Researcher: The target is the damage-inducible protein DinB from a Flavobacteriales bacterium: MKELIDLYAAYDLWANTRIIERLQRESEPVLDRHVKSSFPSLRATLDHIRDSDDIWSQRIFGTAPMQHGDGIDGLLKVSVALSDRVRGLAGADLMAEVGYARANGIKYVQPRWQLLLHCFNHASYHRGQVITIMRQLDLAEVPNTDMVAYQRLLQAKK

The starting minibinder is: SELSFAQIEKLIERKIRELEKLRTRVRKELKAVSSSSDADSDDGKARIASLRAILARLRWALFELYELREDVAAAAEEESSSSSQ

The two are predicted to dock like this:
């Protein structure tokens, strides 16, 4: 359990880092350009990943809302903090149940590992949208964010 | 006279677009004030703090709307499945 969650957290940070480092080179008009997707722009998609991760960190760990600044690099700040918190968990902490409420007021109780899995899967889902939008905008140097590409990097270090 | 879940979802999406536009406008204003010669004045600092507070509130409002959109989409899907049986 812990090894799996730690791998996913490390991958999530790696993938977000590749996307943000590439997109920080783009102008504000490109980041804000309207697209037909789940969110109306690249920036809105990145903002959603960041905000979801921060809100889930508050639900999972009881943290205060993060002050991450106003740029798209705020996603990296939230990702680093989330990755560090996950790395600090013992295996028993992953099995502990957490109560939270959704915006509709309905309350849930779930093991911490399930909520962390959701965070990392949710970010992967929306990173797919980011990659698609980058190609639709004809942006060069679209990063590879495949999980298996990250895993191969880890195997090469062994 | 009746409001379907599909119509509710469309209204939510319209509100999301409006708030994302507002967030973009406020973000641009914050950048302009932050880079101005008045940024370090008492008035400039107060305006920056106010704009950041507005952005924080917009972040929560948008997250709630996105969760609501998911809930309404689920309700619409469940209704269609029940009706087709």
């Amino acid at each position: 359990m812990k090894e799996l969650i730690d791998l996913y957290a490390a991958y999530d940070l790696w993938a977000n880092t590749r996307i943000i480092e590439r997109l920080q080179r783009e102008s504000e008009p490109v980041l804000d350009r309207h697209v037909k997707s789940s969110f109306p722009s690249l920036r809105a998609t990145l903002d959603h990943i960041r905000d979801s991760d921060d809100i889930w960190s508050q639900r999972i760990f009881g943290t205060a809302p993060m002050q991450h600044g106003d740029g798209i690099d705020g996603l990296l700040k939230v990702s680093v903090a989330l990755s560090d918190r996950v790395r600090g968990l013992a295996g028993a902490d992953l099995m502990a149940e957490v109560g939270y409420a959704r915006a509709n007021g309905i309350k849930y109780v779930q093991p911490r590992w399930q909520l962390l899995l959701h965070c990392f899967n949710h970010a992967s889902y929306h990173r797919g949208q980011v990659i698609t939008i980058m190609r639709q905008l004809d942006l060069a140097e679209v990063p590879n964010t495949d999980m298996v590409a990250y895993q191969r990097l880890l195997q090469a270090k062994k | 006279s009746e409001l379907s879940f599909a119509q509710i979802e469309k209204l939510i999406e319209r509100k999301i677009r409006e708030l994302e536009k507002l967030r973009t406008r406020v973000r641009k204003e914050l950048k302009a004030v932050s880079s101005s010669s008045d940024a370090d004045s008492d008035d400039g600092k107060a305006r920056i703090a106010s704009l950041r507070a507005i952005l924080a509130r917009l972040r929560w409002a948008l997250f709630e709307l996105y969760e609501l959109r998911e809930d309404v989409a689920a309700a619409a899907e469940e209704e269609s499945s029940s009706s087709s049986q």

Modeller: Every structure and binding outcome here is a prediction, with no measurement behind it.

Researcher: Would R27Q in the binder be expected to disrupt binding?

Modeller: No, predicted binding looks undisturbed. R27, in the binder's first helix, forms a salt bridge with target D47 but sits near the positive target R43 and R50. Glutamine only grazes this patch, so losing attraction and repulsion together may even out. The starting design remains the baseline.

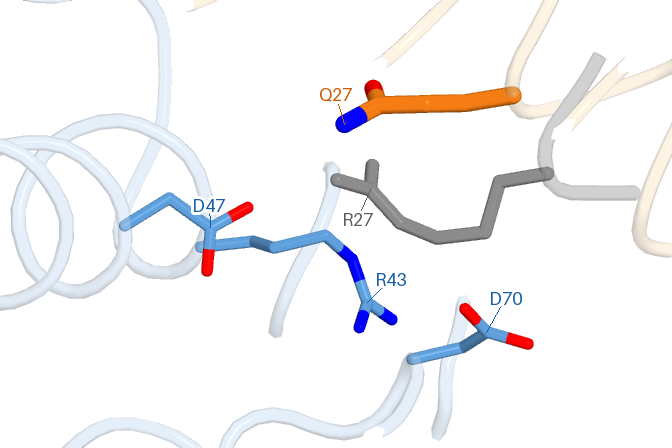
R27Q near target R43, D47 and D70, with the old side chain gray, the new one orange and target residues blue. The close-ups each come from a single predicted structure, whose polar contacts are dashed; only those that persist from model to model count as bonds in the text.

Researcher: Would R59H+F63M tighten or loosen the predicted grip?

Modeller: Loosen it. In the binder's second helix, R59 rests against target D51, and F63 against target S52 and I55. The variant has no reliable modelled placement. Losing either the positive charge or the broad phenyl ring could explain that. Neither mutation is kept.

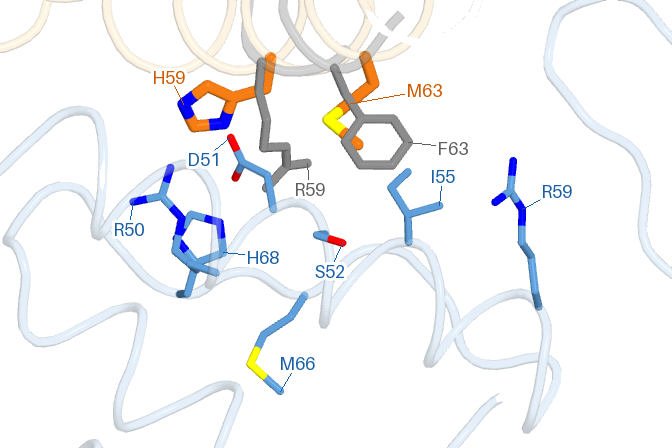
R59H+F63M near target D51, S52 and I55.

Researcher: Claim: R59Q and the baseline are predicted to bind about equally. True or false?

Modeller: False; the variant is predicted to bind worse and is dropped. Its placement is uncertain, but neutral glutamine presumably suits the acidic target D51 less well than arginine does.

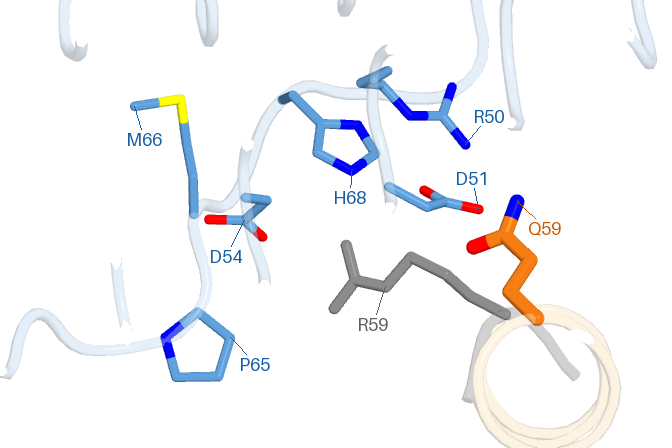
R59Q near target R50, D51 and D54.

Researcher: Is E64D expected to bind worse?

Modeller: No, about equally. Both acids touch target A103 from the second helix, so shortening this side chain seems to matter little. The baseline stays.

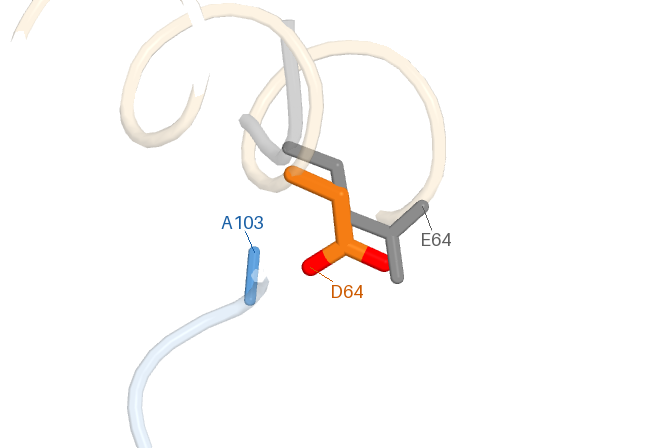
E64D beside target A103.

Researcher: Where does E20R+R69F stand in predicted binding?

Modeller: Level with the baseline, which stays. Binder position 20 keeps its contact with target P40 and adds F39, while position 69 loses a hydrogen bond to the backbone of target S38. The salt bridge to target D70 passes from binder R52 to binder R59. Gains and losses may cancel.

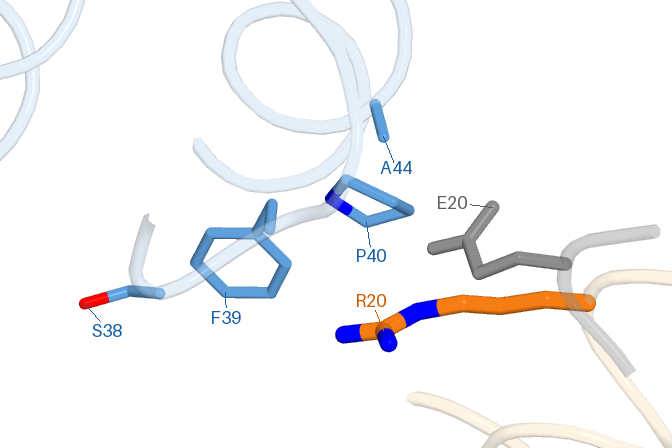
E20R near target S38, F39 and P40.

Researcher: Does E64L improve predicted binding?

Modeller: Yes, it improves, and this becomes the baseline. Leucine still touches target A103, and a nonpolar side chain probably suits alanine's methyl group better than either acid. Binder E67 also settles against target R102, but it does that in designs that gain nothing.

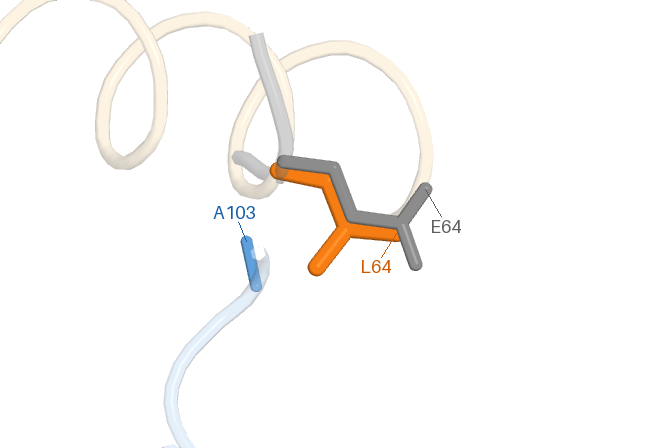
E64L beside target A103.

Researcher: Would R52Y+E67W be expected to disrupt binding?

Modeller: Yes, severely, so it is discarded. In the baseline, binder R52 pairs with target D70, while binder E67 forms salt bridges with target R59 and R102 and a hydrogen bond to the target's A103 backbone. No dependable complex emerges for the variant, and neutral aromatics cannot replace those charge pairs.

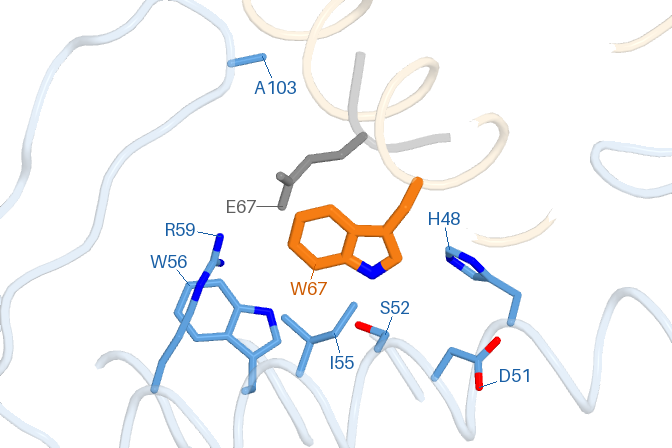
E67W near target W56, R59 and A103.

Researcher: Would L30N+E67W tighten or loosen the modelled grip?

Modeller: Loosen it greatly, again with no trustworthy placement, so the baseline holds. Binder L30, which lies against target D70, becomes smaller and polar. The shared E67W is the likely cause, putting a bulky ring where an acid meets two arginines, though it never appears alone.

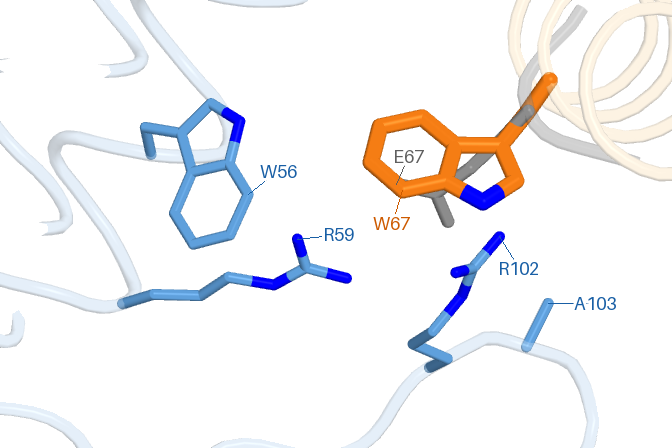
E67W near target R59, R102 and A103.

Researcher: Claim: F63D+L68I matches the baseline in predicted binding. True or false?

Modeller: False; it comes out far worse and is dropped. In the baseline, binder F63 covers target H48, S52 and I55, and binder L68 touches target N104. The new arrangement is uncertain. Replacing the ring with an acid near target D51 seems more disruptive than reshaping leucine, but the effects are not separated.

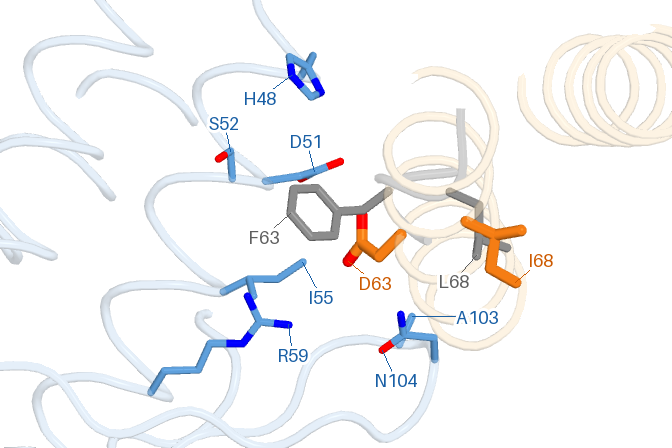
F63D+L68I near target H48, D51, S52, I55 and N104.

Researcher: Is R23N+E79A expected to bind worse?

Modeller: No, far better, and it becomes the baseline. Binder R23 forms salt bridges with target D47 and D51 but lies close to target R50; asparagine makes no lasting contact. Binder R27 then leaves target D47 and R50 to pair with target E28 and D32. Relieving crowded positive charges may help. Position 79 stays clear of the target, yet alanine could stabilize the second helix, so the credit is unresolved.

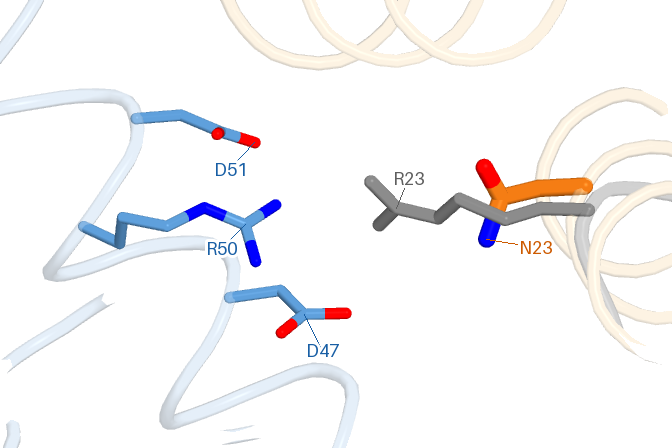
R23N near target D47, R50 and D51.

Researcher: Where does R27D+Y66W stand in predicted binding?

Modeller: Far behind the baseline, which stays. The variant has no convincing placement. Aspartate could repel target E28 and D32, the partners of binder R27, and tryptophan may fit poorly where binder Y66 meets target F39 and H48.

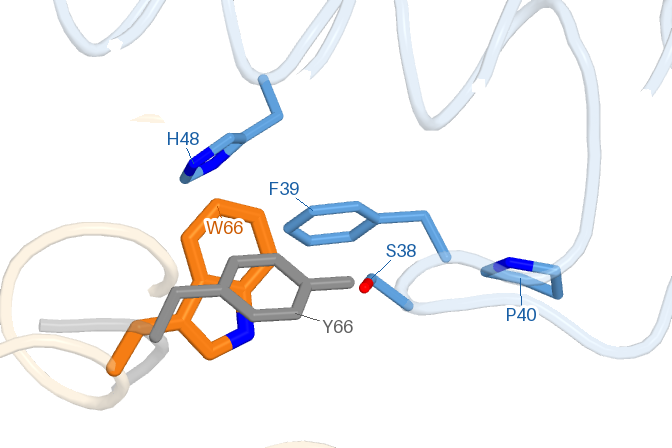
Y66W near target F39, P40 and H48.

Researcher: Does E2K+K45R improve predicted binding?

Modeller: Yes, and both mutations join the baseline. Neither binder position, in the N-terminal loop and second helix respectively, keeps contact with the target before or after. The contacts do not explain this gain.

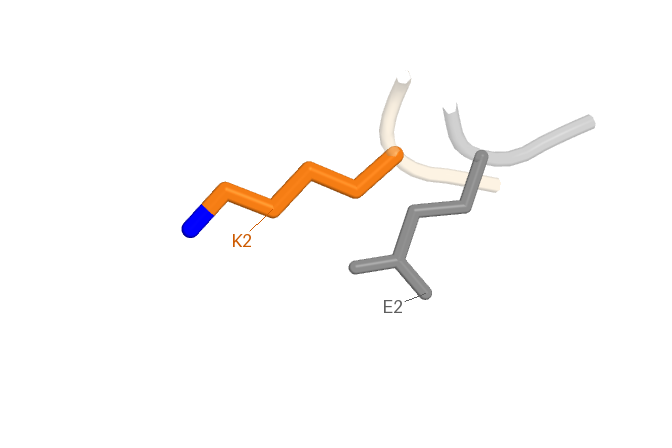
E2K, with no target residue close enough to draw.

Researcher: Would A56R+R59A be expected to disrupt binding?

Modeller: Yes, badly, and it is discarded. Binder A59 still touches target D51 but loses the salt bridge arginine makes in this baseline. Binder position 56, previously out of contact, only brushes target Q67, apparently a poor substitute. Binder F63 also loses contact with target H48.

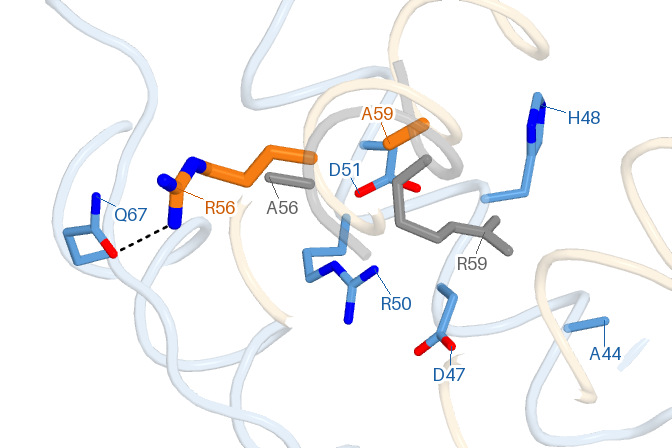
A56R+R59A near target D51 and Q67.

Researcher: Would N23R+R59A tighten or loosen the predicted grip?

Modeller: Loosen it greatly, so the baseline holds. Binder R23 regains target D47 and D51, along with its closeness to target R50, and binder R27 swings back from target E28 and D32 to D47. Binder A59 hardly reaches D51. Arginine at 23 apparently cannot stand in for arginine at 59.

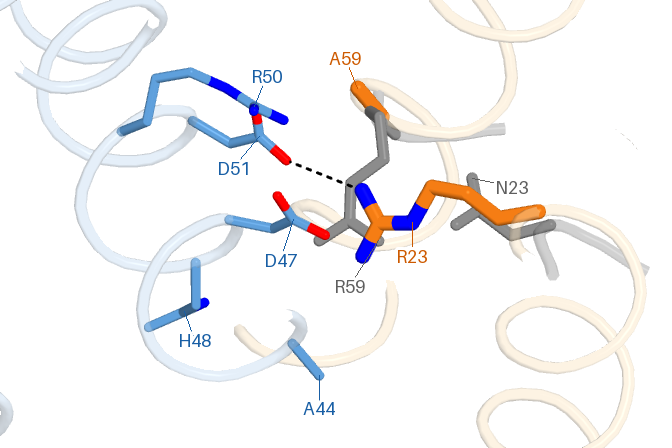
N23R+R59A near target D47, R50 and D51.

Researcher: Claim: N23R+S35A and the baseline are predicted to bind about equally. True or false?

Modeller: False; the variant comes out worse and is dropped. Binder R23 and R27 again gather near target D47 and R50, while binder position 35 stays out of contact. That fits the crowding idea, though S35A may contribute. The milder decline than with N23R+R59A suggests that keeping binder R59 matters.

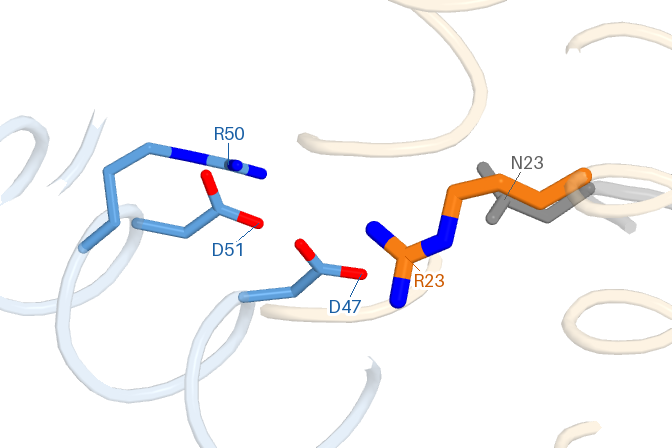
N23R near target D47, R50 and D51.

Researcher: Is N23R+S34K expected to bind worse?

Modeller: No, about equally, and the baseline stays. Binder R23 and R27 rearrange as before, and binder R59 loses its salt bridge with target D51 while touching target H68. Binder position 34, previously out of contact, gains a salt bridge to target D70, which may offset those changes.

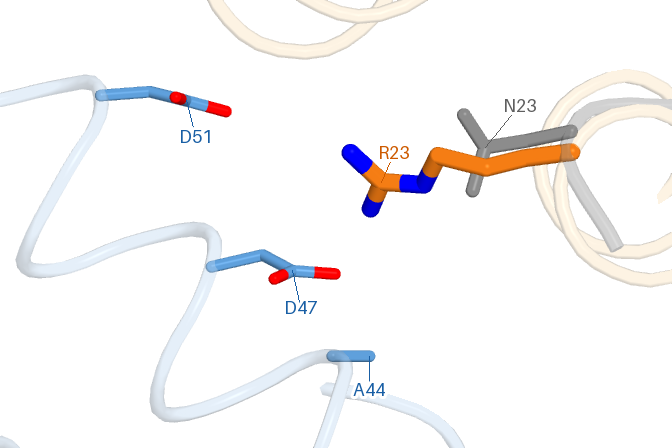
N23R near target A44, D47 and D51.

Researcher: Which design is best overall?

Modeller: The one carrying E2K+R23N+K45R+E64L+E79A, predicted to bind far better than the start, with a confidently modelled interface: SKLSFAQIEKLIERKIRELEKLNTRVRKELKAVSSSSDADSDDGRARIASLRAILARLRWALFLLYELREDVAAAAEEASSSSSQ

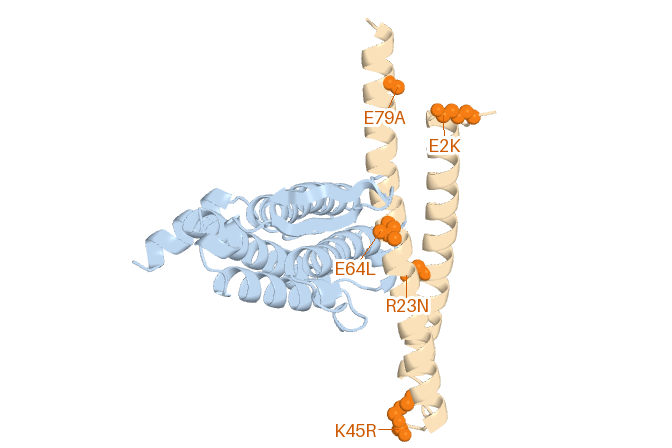
The final complex, with the target pale blue, the binder pale orange and side chains that differ from the start as orange spheres.

Researcher: What does this target want from a binder?

Modeller: The predictions favor an interface carried mainly by the binder's second helix: arginine at 59 beside target D51, leucine rather than an acid at 64 against target A103, and acids at 67 and 71 facing target R102, with E67 also reaching target R59. They favor keeping binder F63 over target H48, S52 and I55, and binder Y66 against target F39 and H48, though those two and E67 change only in paired mutations.

The best design also sets binder R27 against target E28 and D32, and binder R52 against target D70. Asparagine at 23 seems preferable to arginine near target R50, although that cost may be offset elsewhere. The predictions argue against removing the binder's charge at 59 and, less directly, against tryptophan at 66 or 67 and acids at 27 or 63.